# Designing a Nanobody Against a Putative Peroxiredoxin

The target is a putative peroxiredoxin from Sphingobium, and the sequence used here may be only one domain of it.

Target sequence: MRDLRIIVTTGDAERLRGALVLACAQAALGGQASIFLQLDAVGLLQPSTQAPRDDAHRAAGLPTLATLVEEAVALGVTLTACQSGLALYRLSVGELPDGVEVGGPVSFLQATHDQARLILA

Starting nanobody, numbered sequentially: QVQLQESGGGLVQAGGSLRLSCKASGIIFEDLLVTWYRQAPGKERELVALIAFKDKIRTVDSVKGRFTISRDNVQNTVYLEMNNLKPEDTAVYYCNAWLIESFLSYWGQGTQVTVSS

Structure prediction before any mutation:
């Protein structure tokens, strides 16, 4: 199964939810999945009791953003926050959800094999 | 149609053991991601352990070596075996099942675990 590698750059919680769902599905099928969060997307990882539209998702029987992140990490999805996004939101590494890694675009591209499926969400 | 029922909670002394069960109806657990969560009074709900496709298992560090998750596809039941229980394990334990194809999730109503010192 080819690696699934997803880039999320916006602060739109819906795009990150979509990326997480596909990454979780890939991992549940025994494949490798990773998500690289850049720019405003890193802001979605801030400590928070609720993400935008969590109430709508919960009402529809769907997981909240925090639950998706936690389950993705537990399934072995690699979540990487870009260092520039941490700086933009003045976040320290300790404020990120457990299991989220820190990296940058160079290390992300170096880890992206020619056979990988690369998606910009 | 899909229903999850937790059982096996109760009062136990520190150092004791409990086995929680999550039994499903209306769906077969083999095709699900099943997660145990717990929520202590005044705290956020937290993931404890999960079992996924092909019995891939993850357990959080705070309970590693003490808690074991398993699945019995014949009984359509997921278990959480909790050993060497500590007062800080006191919480309501919830079973969550996630349909991978639709990402719909289902929650049980929870079972209380109380560990006395």
């Amino acid at each position: 199964m080819r690696d699934l590698r997803i880039i999320v750059t916006t602060g739109d919680a819906e795009r990150l939810r979509g990326a997480l769902v596909l990454a979780c599905a890939q991992a549940a099928l025994g494949g490798q999945a990773s998500i690289f969060l850049q720019l405003d997307a890193v802001g979605l990882l801030q400590p928070s009791t609720q993400a935008p539209r969590d109430d709508a998702h919960r009402a529809a029987g769907l997981p909240t953003l925090a639950t998706l992140v936690e389950e993705a990490v537990a399934l072995g999805v690699t979540l990487t926050a870009c260092q520039s996004g941490l700086a933009l939101y003045r976040l320290s590494v300790g404020e990120l959800p457990d299991g989220v890694e820190v990296g940058g675009p160079v290390s992300f591209l170096q880890a992206t094999h020619d056979q990988a499926r690369l998606i910009l969400a | 149609q899909v229903q999850l029922q937790e059982s096996g909670g109760g009062l136990v002394q520190a150092g004791g053991s409990l086995r929680l069960s999550c039994k499903a109806s209306g769906i077969i657990f083999e095709d699900l991601l099943v997660t145990w969560y717990r929520q202590a009074p005044g705290k956020e709900r937290e993931l404890v352990a999960l079992i996924a496709f092909k019995d891939k298992i993850r357990t959080v560090d705070s309970v590693k070596g003490r808690f074991t998750i398993s699945r019995d596809n014949v009984q359509n039941t997921v278990y959480l075996e909790m050993n060497n229980l500590k007062p800080e394990d006191t919480a309501v334990y919830y079973c969550n099942a996630w349909l991978i194809e639709s990402f719909l999730s289902y929650w049980g109503q929870g079972t209380q675990v109380t560990v006395s010192s």

Every structure and every change in binding described here is computed by a model scoring predicted interfaces; none has been measured.

## 1. Positions 58 and 98

Consider two replacements in the starting nanobody: R to Y at position 58, in CDR2, and W to R at position 98, in CDR3. Do they raise, lower, or preserve predicted binding to the target?

Prediction: they raise it. The starting nanobody has no reliable predicted pose, so there are no earlier contacts to compare. In the variant, binder Y58 rests against target A74, while binder R98 sits against P63 and forms a salt bridge with E71. Pairing opposite charges probably helps, though the two replacements are not tested apart. This variant becomes the parent.

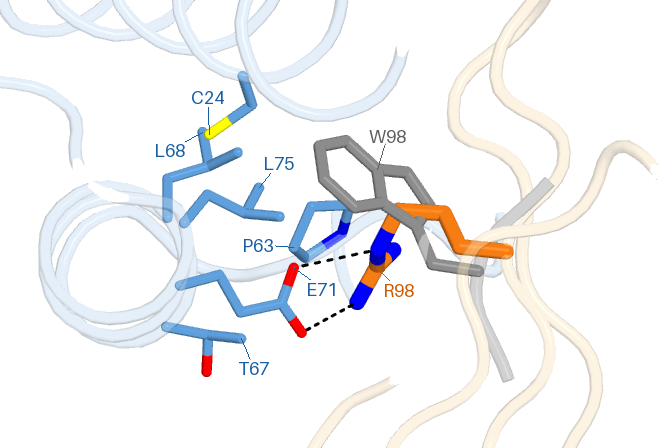
W to R at position 98, with target residues P63 and E71 among those drawn; the old side chain is gray, the new one orange and the target blue. These views use one predicted model apiece and draw its polar contacts as dashes; the description keeps to bonds found in a majority of the models.

## 2. Positions 50 and 53

Rate this CDR2 pair as positive, negative, or null for predicted affinity: L to I at position 50 and F to L at position 53.

Prediction: null, most likely. Binder L50 lies against target A74 and L75; I50 keeps both and adds E71. F53 contacts L29 and shares a backbone-to-backbone hydrogen bond with A28. L53 still touches both residues, but that hydrogen bond is gone. Both replacements swap one hydrophobic side chain for another, which may be why so little changes. The parent stays.

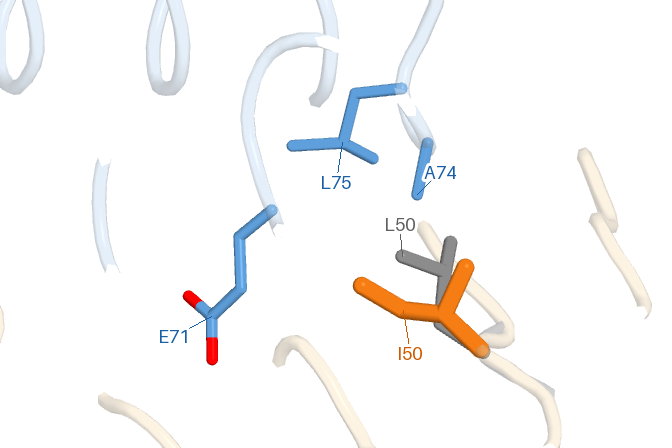
L to I at position 50, beside target residues E71, A74 and L75.

## 3. Positions 53 and 105

True or false: F to R at position 53 in CDR2, together with S to R at position 105 in CDR3, strengthens predicted binding to the target.

Prediction: false; binding gets much weaker. In the parent, F53 contacts target L29 and pairs backbone to backbone with A28. S105 makes a similar backbone pairing with G61, and its side chain also hydrogen-bonds to G61's backbone. With both arginines in place, the model no longer finds a dependable pose. Two long, charged side chains are probably hard to fit where smaller or uncharged ones sat. The parent is unchanged.

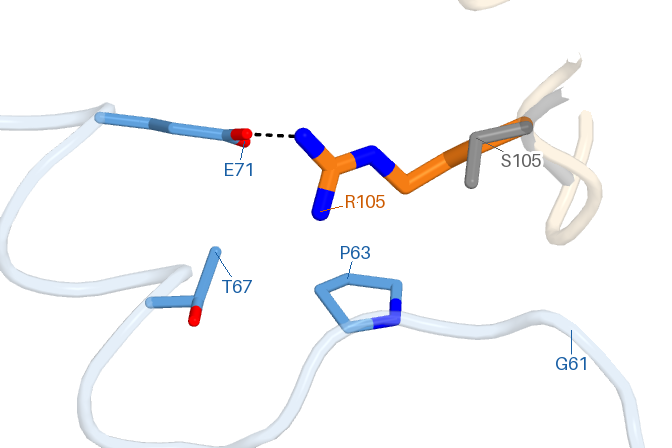
S to R at position 105, with target residues G61, P63 and E71 among those drawn.

## 4. Positions 58, 98 and 104

Would one anticipate that a variant with Y to R at position 58, R to T at position 98 and L to I at position 104 binds the target less well than the parent?

Prediction: yes, weaker binding is anticipated. In CDR2, R58 does well on paper: it keeps Y58's contact with target A74, adds L75, and its side chain hydrogen-bonds to A74's backbone. In CDR3, I104 holds the contact with L62 that L104 had. T98, however, has no lasting contact, so R98's salt bridge with E71 and its contact with P63 vanish. Losing that charge pair is a likely contributor. The parent stays.

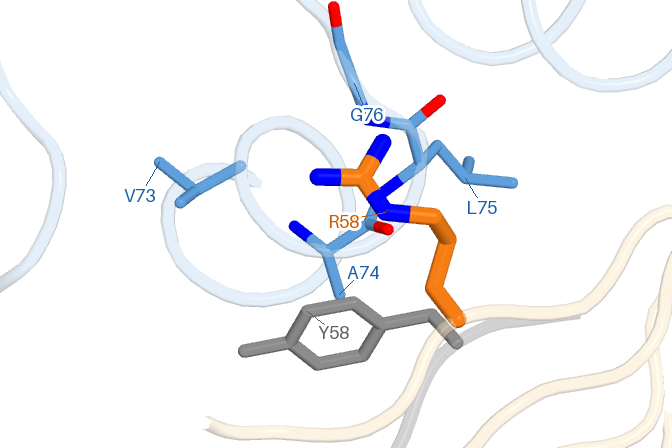
Y to R at position 58, near target residues A74 and L75.

## 5. Positions 50 and 104

Consider L to Q at position 50 in CDR2 with L to I at position 104 in CDR3. Does the pair raise, lower, or preserve predicted binding?

Prediction: it lowers it. Q50 keeps L50's contact with target L75 but drops A74, and I104 has only a loose hold around A60, G61 and L62. Elsewhere, binder A52 loses A28, F103 loses A25, and F53 trades its backbone hydrogen bond with A28 for side-chain contact. A polar glutamine probably suits this greasy patch less well than leucine. The parent remains in place.

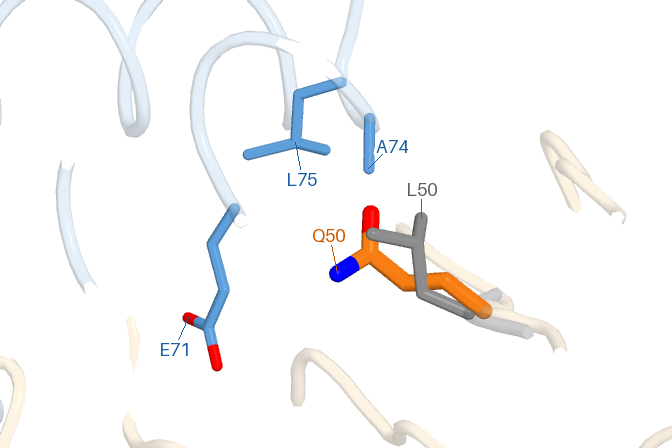
L to Q at position 50, beside target residues E71, A74 and L75.

## 6. Positions 35 and 104

Rate T to S at position 35 in CDR1, combined with L to Y at position 104 in CDR3, as positive, negative, or null for predicted affinity.

Prediction: null, most likely. Residue 35 grazes target E71 either way. L104 sits firmly against L62, whereas Y104 spreads lighter contact over A60, G61 and L62. Binder A52 also loses its contact with A28. Tyrosine's broad aromatic ring may make up for the looser fit. The parent is kept.

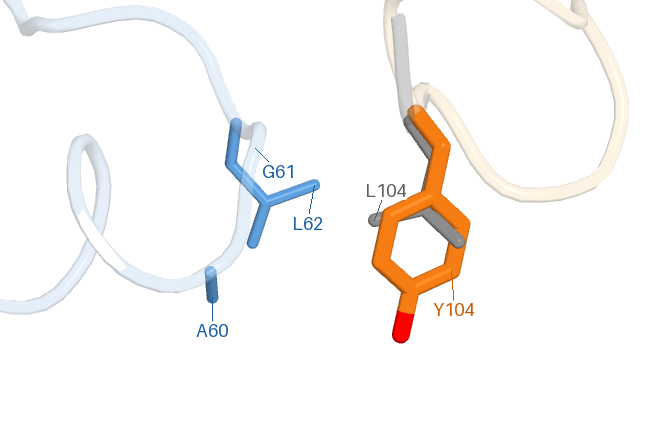
L to Y at position 104, near target residues A60, G61 and L62.

## 7. Positions 103 and 104

True or false: two neighboring CDR3 replacements, F to M at position 103 and L to I at position 104, strengthen predicted binding.

Prediction: true, binding improves. F103 touches target V21, C24, A25 and L68; M103 keeps V21, gives up the other three and gains P63. I104 retains the contact with L62. In CDR2, A52 loses A28, and F53 swaps its backbone hydrogen bond with A28 for side-chain contact. The contact list gets no richer, so it does not explain the gain. This variant becomes the new parent.

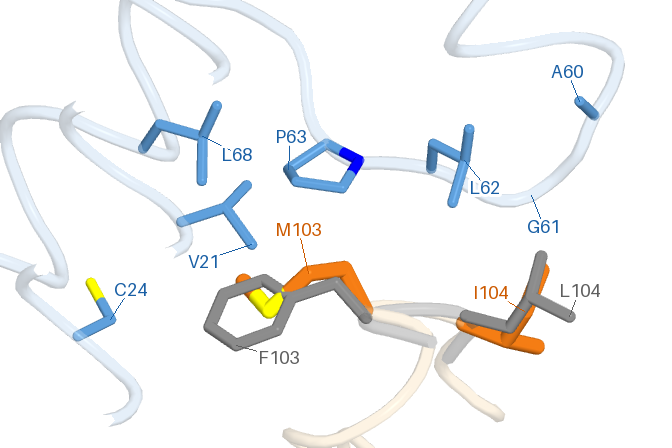
F to M at position 103 and L to I at position 104, with target residues V21, L62 and P63 among those drawn.

## 8. Positions 56 and 98

Would one anticipate that a variant with K to F at position 56 in CDR2 and R to L at position 98 in CDR3 binds less well than the parent?

Prediction: yes, much weaker binding is anticipated. In the parent, K56's side chain hydrogen-bonds to the backbone of target L75, while R98 contacts P63 and forms its salt bridge with E71. The variant has no trustworthy pose. Neither phenylalanine nor leucine carries a charge, so the pairing with E71 cannot be kept, which probably contributes. The parent stays.

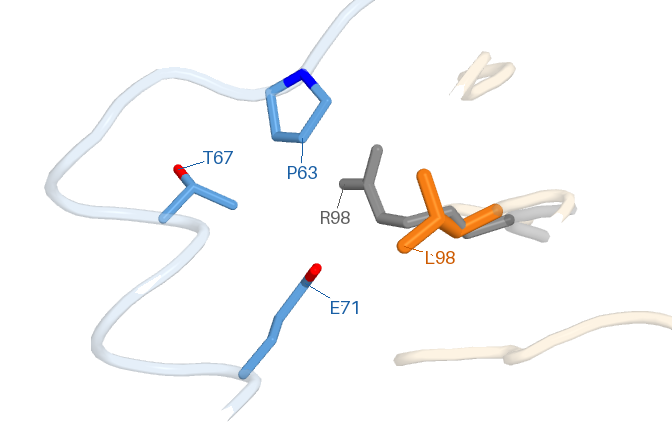
R to L at position 98, near target residues P63, T67 and E71.

## 9. Positions 56 and 100

Consider K to S at position 56 in CDR2 and I to Y at position 100 in CDR3. Do they raise, lower, or preserve predicted binding?

Prediction: they lower it. S56 finds no stable partner, so K56's hydrogen bond to the backbone of target L75 disappears. I100 rests on A25, while Y100 moves to A28. Nearby, M103 loses P63. Serine is much shorter than lysine, which may be why it fails to replace the lost contact. The parent is unchanged.

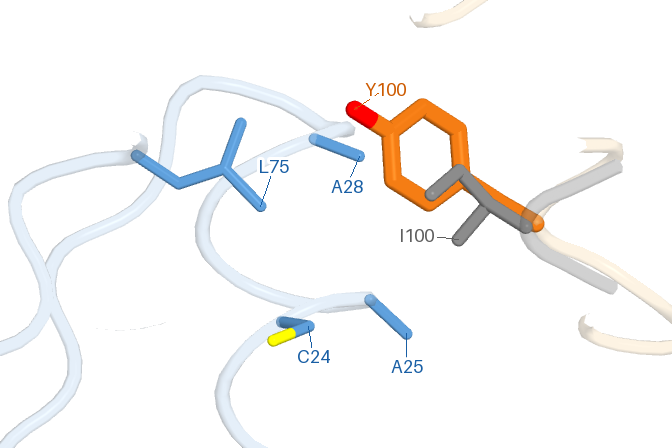
I to Y at position 100, with target residues A25 and A28 among those drawn.

## 10. Positions 33 and 54

Rate L to N at position 33 in CDR1 and K to D at position 54 in CDR2, taken together, as positive, negative, or null for predicted affinity.

Prediction: negative, most likely. L33 sits snugly against target L75, but N33 only brushes it. At position 54 a slight contact with L29 becomes an equally slight one with A28. Binder R98 gains contact with E71, which does not rescue the variant. Polar asparagine is probably a poorer partner for L75 than leucine. The parent stays.

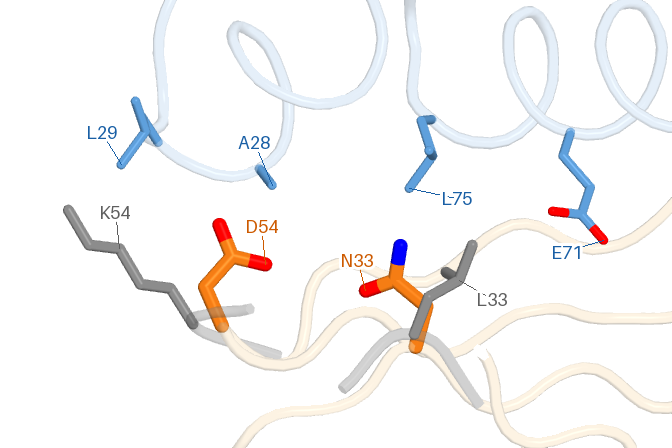
L to N at position 33 and K to D at position 54, with target residues L29 and L75 among those drawn.

## 11. Positions 50 and 58

True or false: L to F at position 50 and Y to G at position 58, both in CDR2, strengthen predicted binding.

Prediction: false; binding gets weaker. F50 keeps L50's contact with target A74. G58 has no side chain to offer, and the contact Y58 made with A74 is lost. R98 again picks up contact with E71. The missing tyrosine side chain is a plausible cause, though the larger F50 cannot be ruled out. The parent is kept.

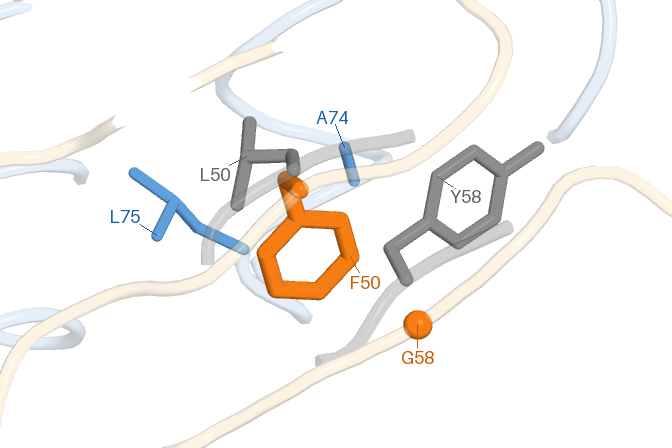
L to F at position 50 and Y to G at position 58, beside target residues A74 and L75.

## 12. Positions 58 and 100

Would one anticipate that a variant with Y to S at position 58 in CDR2 and I to V at position 100 in CDR3 binds the target less well than the parent?

Prediction: yes, weaker binding is anticipated. S58 still touches target A74 and even gains a side-chain hydrogen bond to its backbone. V100 stays against A25, as I100 did. Named contacts survive, but both new side chains are smaller, so they probably bury less surface. The parent remains.

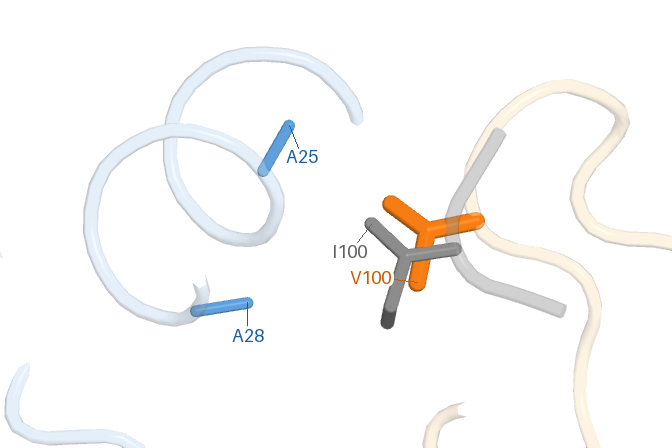
I to V at position 100, near target residues A25 and A28.

## 13. Positions 54 and 104

Consider K to I at position 54 in CDR2 and I to N at position 104 in CDR3. Do they raise, lower, or preserve predicted binding?

Prediction: they lower it sharply. In the parent, K54 makes only light contact with target L29, while I104 sits against L62. The variant loses its credible pose altogether. Placing a polar asparagine against a leucine is a likely part of the problem, though I54 arrives at the same time. The parent stays.

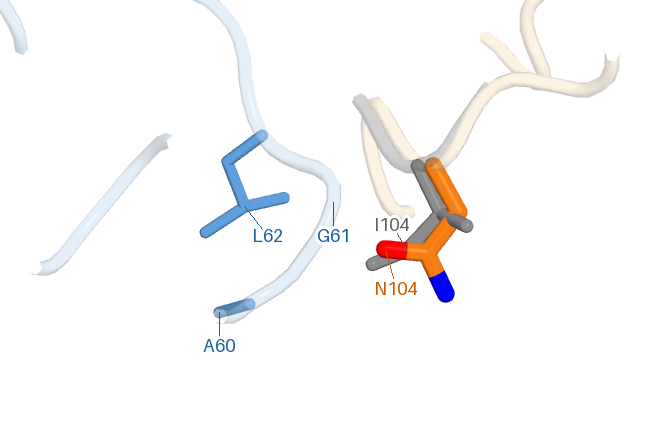
I to N at position 104, near target residues A60, G61 and L62.

## 14. Positions 52 and 53

Rate A to W at position 52 and F to L at position 53, neighbors in CDR2, as positive, negative, or null for predicted affinity.

Prediction: positive, most likely. A52 merely skims target L75. W52 settles against A28, and its side chain hydrogen-bonds to A28's backbone. L53, by contrast, keeps no lasting contact where F53 had touched A28. Tryptophan's large aromatic side chain probably more than covers that loss. This variant becomes the new parent.

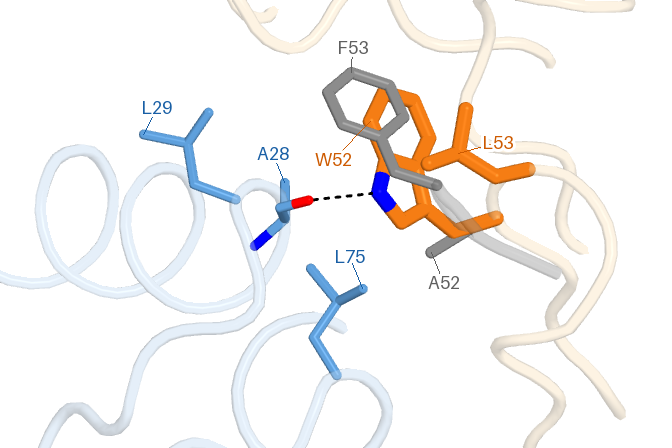
A to W at position 52 and F to L at position 53, near target residues A28, L29 and L75.

## 15. Positions 58 and 103

True or false: Y to Q at position 58 in CDR2 and M to W at position 103 in CDR3 strengthen predicted binding.

Prediction: false; binding gets much weaker. Locally, little looks amiss: Q58 still touches target A74, and W103 keeps V21 and P63 while adding C24 and a hydrogen bond to E71. The losses lie elsewhere. K56 gives up its contact with L75, including the hydrogen bond to its backbone, and I100 leaves A25. The bulk of tryptophan may disturb these neighbors. The parent is unchanged.

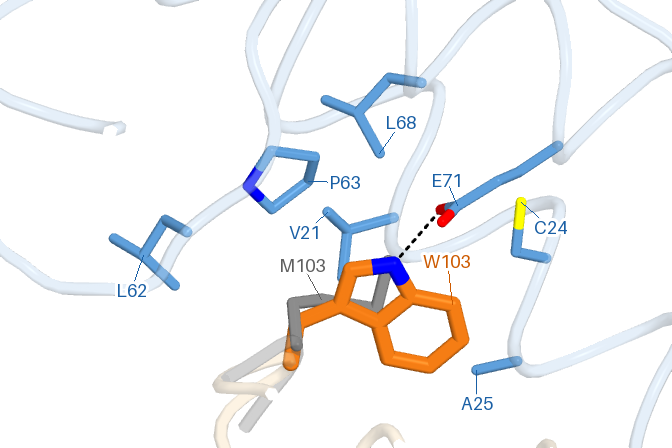
M to W at position 103, with target residues V21, P63 and E71 among those drawn.

## 16. Positions 52, 102 and 105

Would one anticipate weaker binding than the parent's from a variant with W to I at position 52 in CDR2, plus S to L at position 102 and S to Q at position 105 in CDR3?

Prediction: yes, much weaker binding is anticipated. The parent's W52 contacts target A28 and hydrogen-bonds to its backbone, S102 lightly meets L62, and S105 pairs backbone to backbone with G61. None of this survives in a pose the model trusts. Isoleucine cannot make W52's side-chain hydrogen bond, a probable factor among three changes. The parent stays.

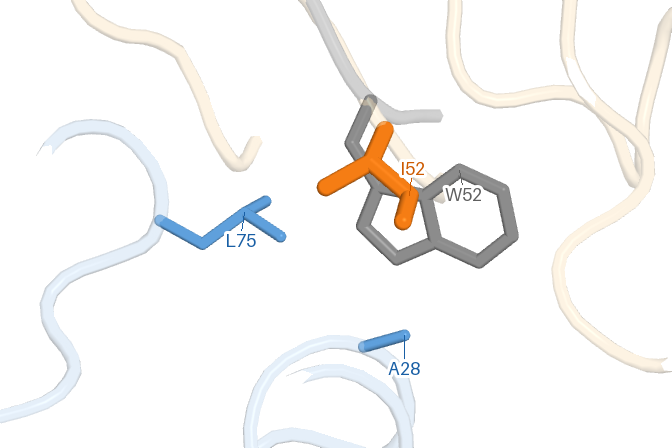
W to I at position 52, beside target residues A28 and L75.

## 17. Positions 50 and 52

Consider L to H at position 50 and W to K at position 52, both in CDR2. Do they raise, lower, or preserve predicted binding?

Prediction: they lower it, and by a wide margin. L50 lightly touches target E71, A74 and L75, and W52 has its contact with A28 and hydrogen bond to that residue's backbone. The variant again lacks a convincing pose. Swapping two hydrophobic side chains for more polar ones probably costs contact with this greasy surface. The parent is kept.

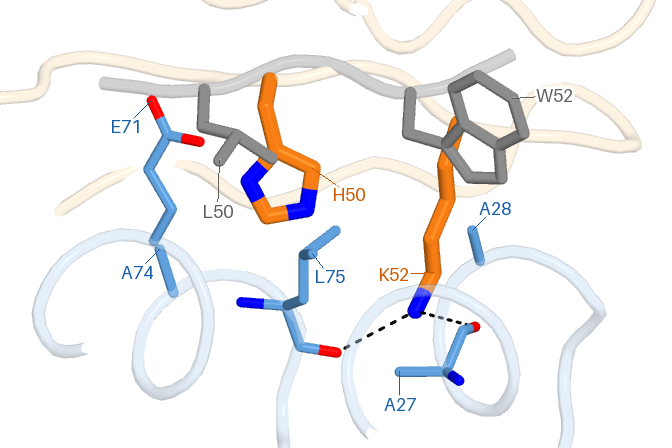
L to H at position 50 and W to K at position 52, with target residues A28, A74 and L75 among those drawn.

## 18. Positions 57, 102 and 105

Rate three replacements together as positive, negative, or null for predicted affinity: I to T at position 57 in CDR2, and S to T at position 102 and S to G at position 105 in CDR3.

Prediction: positive, most likely. Yet the contacts are the same as before. Residue 57 has no lasting target contact with either side chain, residue 102 lightly touches target L62, and residue 105 keeps its backbone pairing with G61. The contacts therefore do not explain the gain, and no single replacement can claim it. This variant becomes the parent.

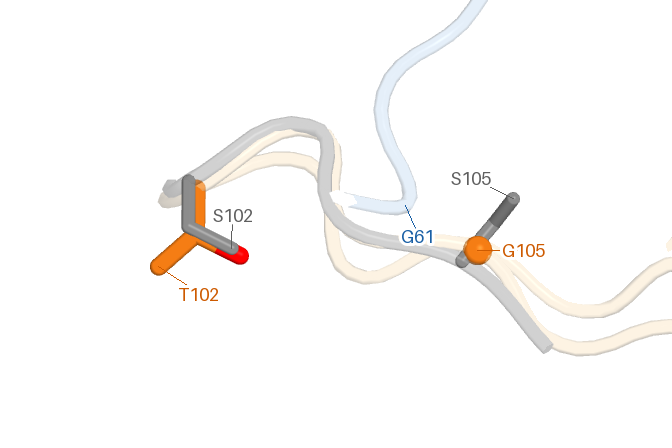
S to G at position 105 and S to T at position 102, near target residue G61.

## The best design

The variant from trial 18 is the best overall, with predicted binding far better than the starting nanobody's and a confident predicted interface.

Final nanobody: QVQLQESGGGLVQAGGSLRLSCKASGIIFEDLLVTWYRQAPGKERELVALIWLKDKTYTVDSVKGRFTISRDNVQNTVYLEMNNLKPEDTAVYYCNARLIETMIGYWGQGTQVTVSS

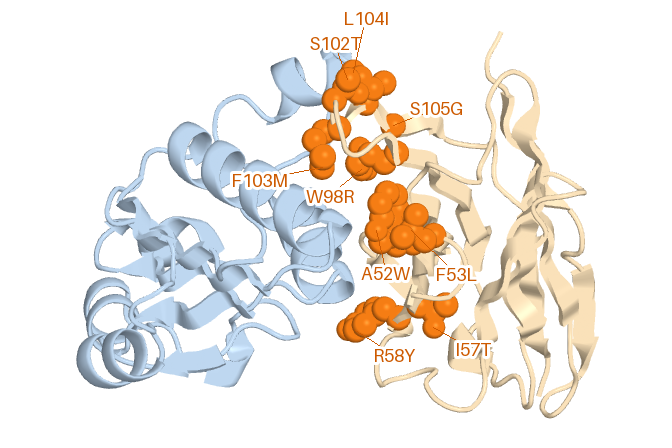
The whole final complex, with the target in pale blue, the binder in pale orange and the side chains that differ from the start as orange spheres.

## What this target wants from a binder

Since every variant changes at least two positions, these lessons are what the predictions favor, not proven effects of single residues.

The target offers a mostly hydrophobic surface with an acidic spot at E71. Toward A74 and L75, the predictions favor leucine at binder positions 33 and 50, with isoleucine also tolerated at 50, and tyrosine at 58. Polar replacements at these positions all appear in weaker variants. W52 covers A28, and both attempts to replace it fare far worse.

In CDR3, R98 answers E71 with the opposite charge, and the variants that lose it weaken. I100 sits against A25 and A28, where neither valine nor tyrosine does better in the combinations tried. M103 reaches V21 and P63; tryptophan there accompanies a large loss. Position 104 accepts leucine, isoleucine or tyrosine against L62, but asparagine appears in a collapse. Position 105 pairs with G61 through its backbone and seems to want a small residue: serine and glycine work, while arginine and glutamine appear only in much weaker variants.

K56 is also worth keeping, as both variants that replace it fare worse. Above all, the predictions caution against counting contacts alone: some variants gain them and weaken, while others improve with no visible gain.